User: The target is steroid delta-isomerase from Propionibacteriales.

Target sequence: MPTRDQVEATVRQYVDAVGRQDLDATVALFAELARQEDPVGTPPNVGREAIRAFFTRANGVPFTTTLTGPLLVTGDHAAVHFTIEVDTGRAEPMVVRVIDLIRVDEDGLIADLRAVVDAG

Starting minibinder: SPESKFFSLLIRNYYKLINAENLREQRRAFRDLKEEYRRFMRRYGRELKRRGSYERVEREQLNLFSLFERLERKFEEEERRRSGGGPR

Predicted starting complex, target first:
């Protein structure tokens, strides 16, 4: 069982790495066989290769991330609320509101990620 | 509300954009977006004008289209590299 501090650290590192569009740092936070359903309701990316492909595509446009609510932790699970502000090349950014549901394994790596995206 | 329906359209298509794995999928997603937007504006355009939100919807649509065009160019470049990147 990871500690609460490990879960919080991993999740904060994840949101930060994603916002910096640091592909290697982002992928390194996932367990080798991690499952990423992003967004919920789509086929999951399983394993680091598929997850890397997802972030390679997502990092194709510039964006930043901002934590926008409390980071909630129960055991090895966390819920983190954040926004993605996508730079469209125009005056106003596109804002995506997300809650990630994350499970962290014994090594402090993300084993499961499910992104609940506010889509109306 | 038509603004809420448009918000849903934006977010769904943003994720179609980043989940497209190749140029063919990207082009299909963009074509479908253009058609979906056209239908949306035929259905809700007058109401959006009455509510004062038509121009904002147009700006947000242009933002999303710009993202699609940007990623399409990246896929086109990748395909050129694969086609021209044989053994040296």

All structures and binding outcomes here are computed predictions, not measurements.

Characterise the predicted binding outcome of I18S in the binder.

Advisor: Predicted binding is greatly impaired. I18, on binder helix 1, packs against the target's F54 and A58, and its backbone hydrogen-bonds to R57. The mutant has no reliable docked position. Serine is probably too small and polar to cover this hydrophobic patch. The starting design remains the incumbent.

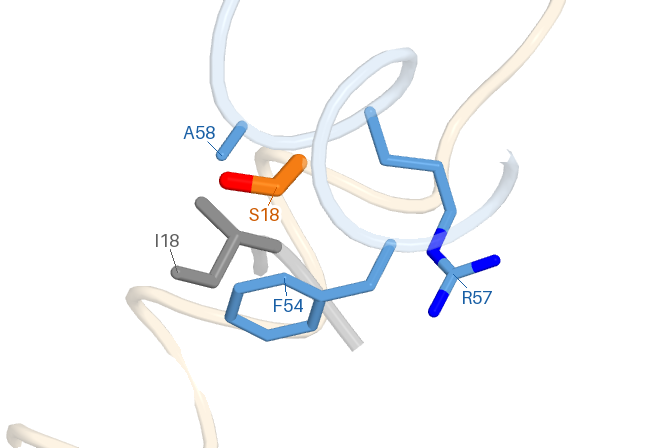
I18S beside the target's F54, R57 and A58, with the old side chain gray, the new one orange and target residues blue. Throughout, dashed lines are the polar contacts of just the one model drawn; only those that persist from model to model count as bonds in the text.

User: Is the F7N mutant likely to gain or lose affinity?

Advisor: Likely neither; predicted affinity holds. F7, on helix 1, rests against the target's D118, which asparagine only grazes. Elsewhere, binder K74 gains a hydrogen bond to the target's G60 backbone, while binder A20 loses its backbone bond to R57. The ring seems dispensable in this design, but the edit is not kept.

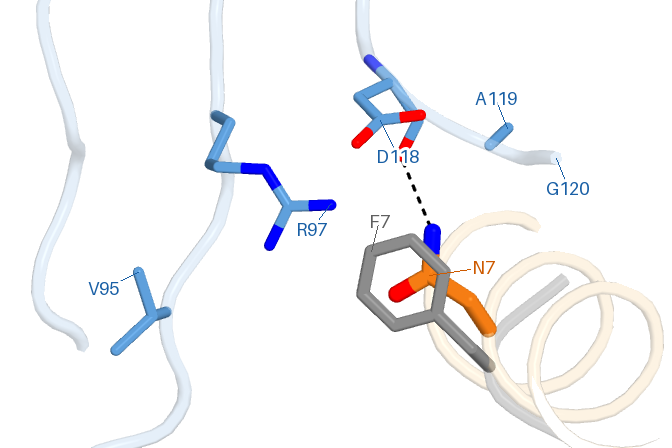
F7N with the target's D118, A119 and G120.

User: Is Y15E expected to keep, gain or lose binding?

Advisor: It is expected to lose a great deal. Y15, on helix 1, lies against the target's D38, P39, V96 and V117, and with glutamate the complex cannot be placed with confidence. A negative charge beside D38, among otherwise nonpolar side chains, is probably a poor substitute for an aromatic ring. Y15 stays.

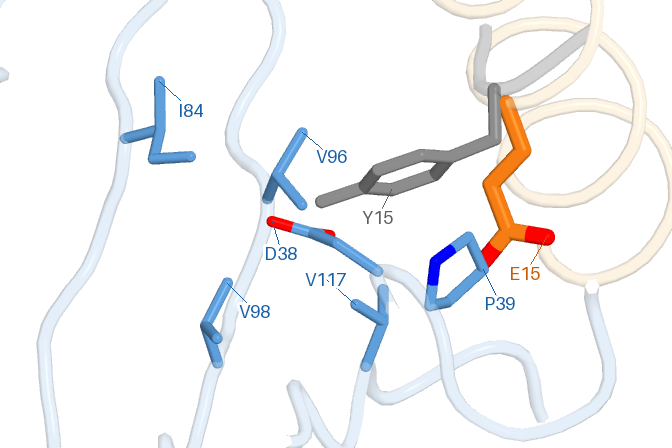
Y15E laid onto the earlier design's pose, with the target's D38, P39, V96 and V117.

User: Label S8Y as a predicted gain, loss or neutral change.

Advisor: A predicted gain. S8, on helix 1, hydrogen-bonds to the target's A119 backbone, whereas tyrosine spreads over D118, A119 and G120 at the end of the target chain. Binder R12 now bonds to that backbone, and I11 reaches the target's M94, although binder N63 loses its bond to T88 and Y14 leaves V96. The broader coverage plausibly outweighs these losses. S8Y becomes the incumbent.

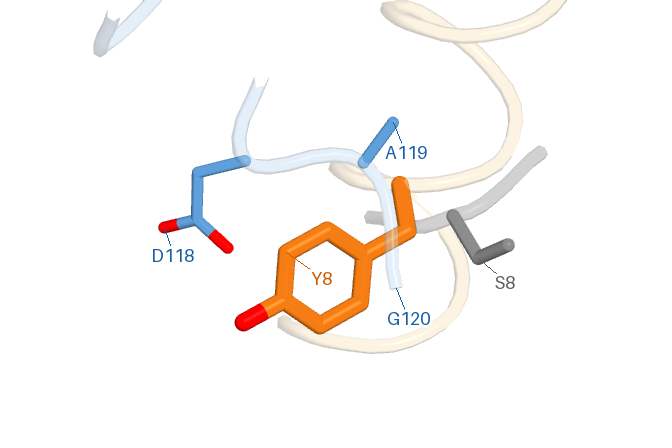
S8Y with the target's D118, A119 and G120.

User: Which direction does modelled binding move with Y15F+R70M?

Advisor: Sharply downward in the model. Phenylalanine lacks the hydroxyl of Y15 but still touches the target's P39 and V117, exchanging V96 for D38 and F54. On helix 3, R70 only skims the target's G60, V61 and P62, while methionine packs against P62 and T88. Binder R12 loses its bond to A119. These contacts do not explain so large a drop, and this pair cannot separate the edits. Neither is kept.

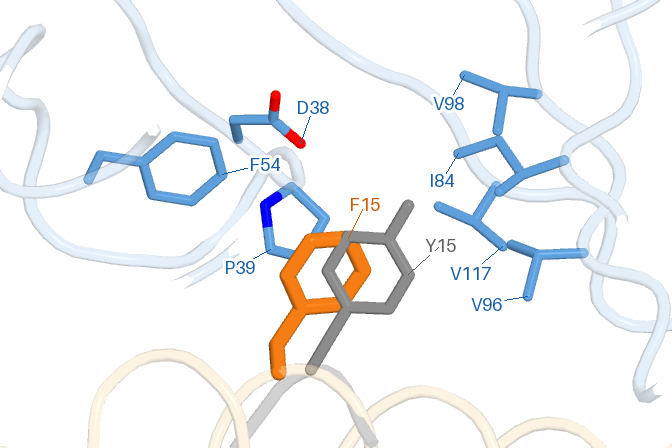
Y15F with the target's D38, P39, F54, V96 and V117.

User: What is the predicted binding outcome of R70M alone?

Advisor: Severely impaired binding is predicted. Arginine's light touch on the target's G60, V61 and P62 gives way to a mutant with no dependable pose, a result those faint contacts do not account for. R70M is enough to harm this incumbent, so the previous loss cannot be pinned on Y15F. The edit is rejected.

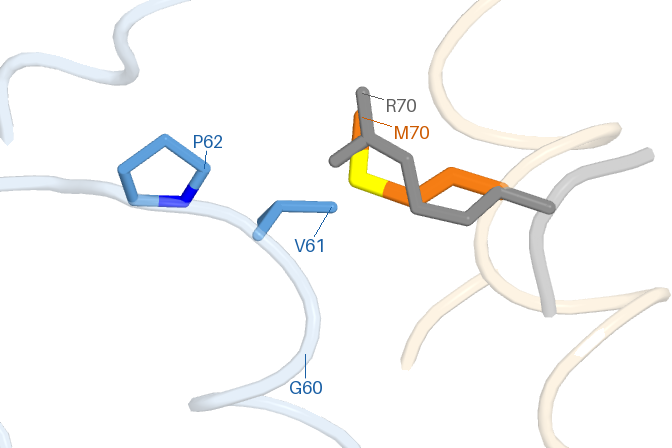
R70M with the target's G60, V61 and P62.

User: Assess whether N19G is likely to gain or lose affinity.

Advisor: It is likely to lose much of its predicted affinity. N19, at the end of helix 1, hydrogen-bonds to the target's D38 backbone, while glycine merely brushes R57. Binder Y8 also comes away from D118, A119 and G120, though F7, L10 and I11 pick up contacts. Glycine offers no polar side chain and may loosen the helix end next to I18. The incumbent stands.

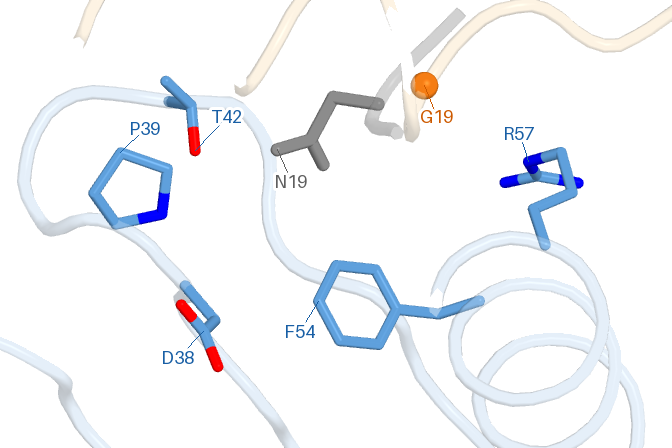
N19G with the target's D38, P39 and R57.

User: Should L10A+R70M keep, gain or lose binding in the predictions?

Advisor: It should lose heavily. On helix 1, leucine and alanine alike hardly reach the target's M94. M70 sits against the target's V61 and P62, closer than arginine does, and binder L71 settles onto G60 and V61. The added contacts do not explain the loss. Since R70M fares badly alone, the effect of L10A remains unclear, and both are dropped.

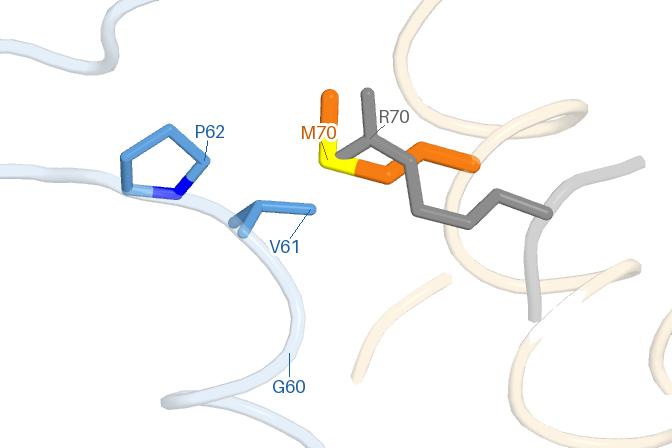
R70M with the target's G60, V61 and P62.

User: Is R70M+L71R a predicted gain, loss or neutral change?

Advisor: A predicted gain. On helix 3, M70 packs against the target's P62, which R70 only skims. L71 grazes the target's R57, and arginine grazes both R57 and G60. Helix 1 contacts shift too: Y8 leaves D118, A119 and G120, while F7 takes up A119 and G120 and I11 meets V117.

Moving the arginine along by one position may let methionine cover nonpolar surface while keeping a positive charge nearby. L71R is not tested alone, so the credit belongs to the pair. Both edits join S8Y in the incumbent.

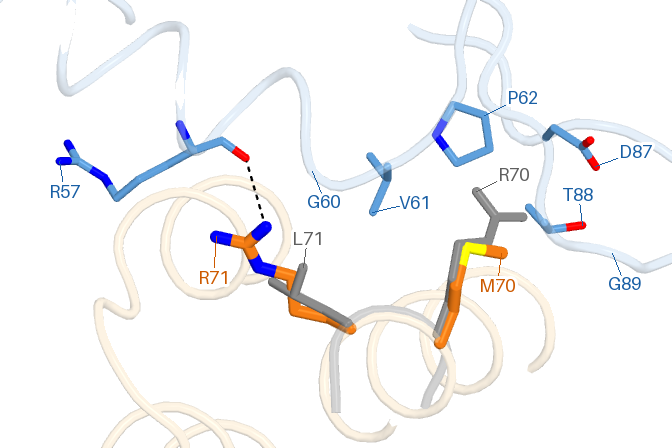
R70M+L71R, with the old binder laid onto the new pose, beside the target's R57, G60, V61 and P62.

User: Which way does predicted binding move with L62I?

Advisor: Downward. Both side chains at this helix 3 position pack against the target's R90, but binder S66 loses its hydrogen bond to the T88 backbone and L67 loses V61. Isoleucine branches closer to the backbone, which may disturb how the helix sits against the target's loops. L62 is retained.

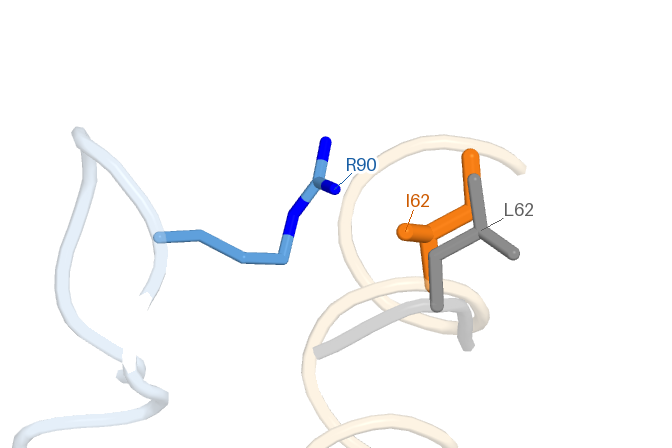
L62I with the target's R90.

User: Characterise the modelled binding outcome of R56Y.

Advisor: Modelled binding is badly impaired. R56, on helix 3, has only a glancing contact with the target's G120, yet the mutant finds no convincing docked arrangement. So faint a contact leaves the loss unexplained, though arginine might contribute through its charge or the binder's own fold. The incumbent is unchanged.

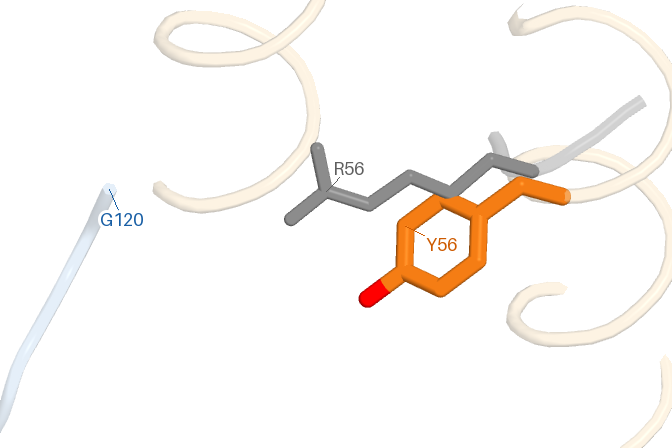
R56Y with the target's G120.

User: Is Y15M+L64R likely to gain or lose affinity?

Advisor: It is likely to lose affinity, and by a wide predicted margin. In the incumbent, Y15 hydrogen-bonds to the target's D38 and packs against D38, P39, F54 and V117, while L64 on helix 3 scarcely reaches M94. The mutant's placement is uncertain. Methionine gives up both ring and hydroxyl, and arginine puts a charge near nonpolar surface. Either could be responsible, and neither is carried forward.

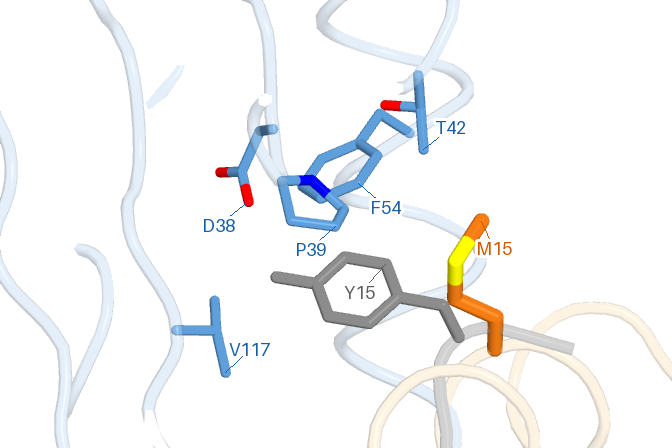
Y15M with the target's D38, P39, F54 and V117.

User: Is R71D expected to keep, gain or lose binding?

Advisor: A large loss is expected. R71 lightly touches the target's R57 and G60, whereas aspartate makes no lasting contact. Binder N19 loses the hydrogen bond it now makes to R57, and S66 trades its bond to the T88 backbone for simple packing. A short acidic side chain may lack the reach or charge that suits the neighbouring M70, although the direct contacts are too light to settle that. R71 stays.

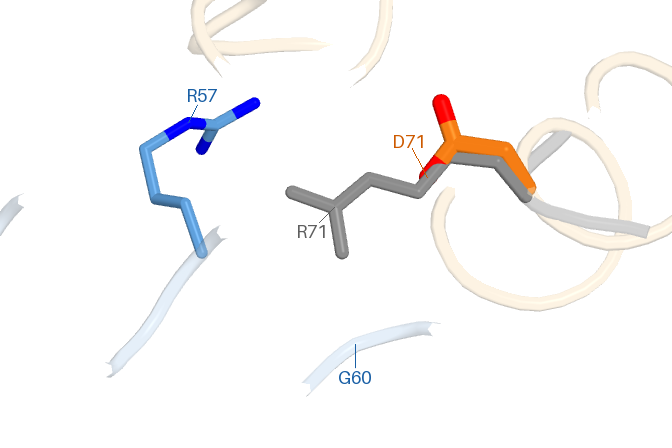
R71D with the target's R57 and G60.

User: Label the predicted effect of N19E as gain, loss or neutral.

Advisor: A gain is predicted. Asparagine's hydrogen bond to the target's R57 is replaced by only a faint contact, while binder M70 adds packing against V61. No salt bridge appears, so the contacts explain little. Glutamate may be attracted to R57 from a distance and support the helix end, neither of which glycine could do. N19E enters the incumbent.

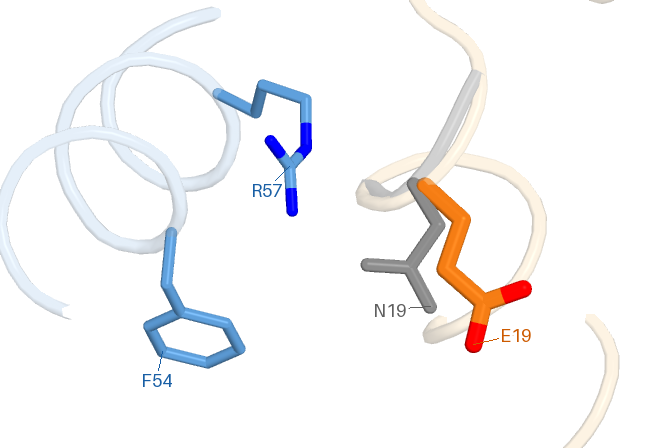
N19E with the target's F54 and R57.

User: In which direction does computed binding move with L9M?

Advisor: Computed binding moves downward. Neither leucine nor methionine at this helix 1 position keeps any contact with the target, and the only contact change is binder L10 meeting the target's M94. That does not explain the decline, which may arise within the binder itself. L9 is kept.

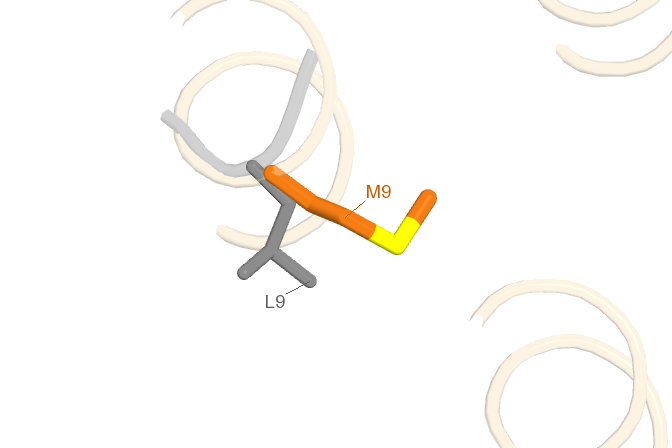
L9M, with no target residue close enough to be drawn.

User: Characterise the predicted binding outcome of L62R.

Advisor: Predicted binding is strongly impaired. Like leucine, arginine lies against the target's R90, but it brings two positive charges together. Binder N63 gains hydrogen bonds to T88 and the E92 backbone and Y14 gains V96, while I11 loses D118. Repulsion probably outweighs the additions, and the milder loss with isoleucine suggests that shape matters here too. The edit is not adopted.

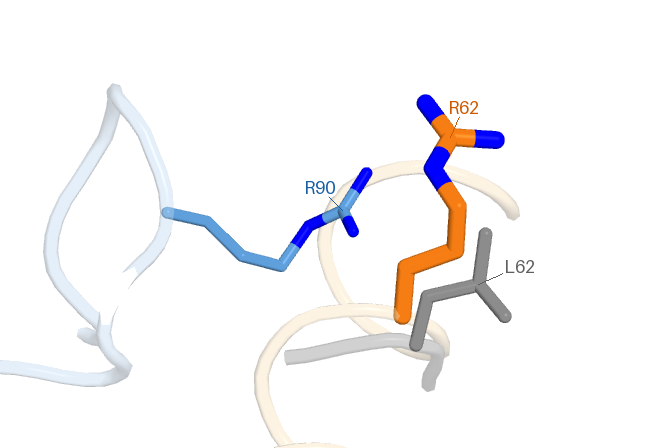
L62R with the target's R90.

User: Which design is best overall, and what does this target want from a binder?

Advisor: The best is S8Y+N19E+R70M+L71R, which has a confidently modelled interface and is predicted to bind far better than the starting design.

Its sequence: SPESKFFYLLIRNYYKLIEAENLREQRRAFRDLKEEYRRFMRRYGRELKRRGSYERVEREQLNLFSLFEMRERKFEEEERRRSGGGPR

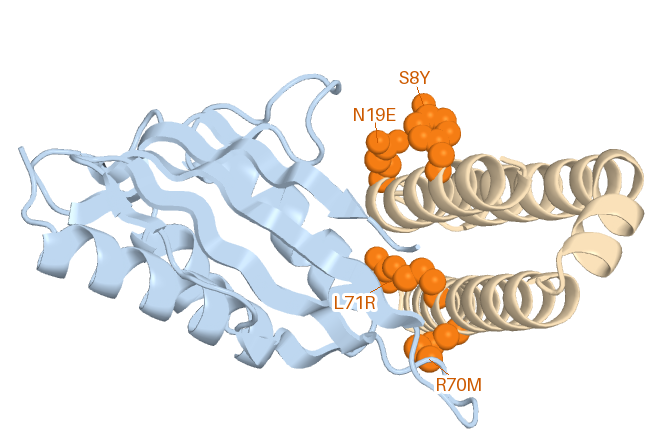
The whole final complex, with the target pale blue, the binder pale orange and the side chains that differ from the start as orange spheres.

The predictions favor a largely hydrophobic face on binder helix 1. I18 covers the target's F54, R57 and A58, and Y15 supplies a ring against P39, F54 and V117 and a hydrogen bond to D38. Binder I11 and Y14, never edited, cover strand residues including V86, M94 and V96. F7 meets the end of the target chain, though asparagine is tolerated there in the starting design. Tyrosine is favored over serine at position 8, despite losing its direct packing later, and glutamate is favored at 19, near R57.

On helix 3, the predictions favor leucine at 62 against the target's R90, and methionine at 70 over V61, P62 and T88, but only in the designs that also carry R71. Among unedited binder positions, L67 packs against V61, V86, T88 and M94, R59 forms a salt bridge with E92, N63 hydrogen-bonds to R90, and K74 bonds to the G60 backbone.

They disfavor a small polar residue at binder position 18, an acidic one at 15 or 71, glycine at 19, and arginine or isoleucine at 62. They also favor keeping L9 and R56, whose replacements lower predicted binding even though those positions have little or no contact with the target.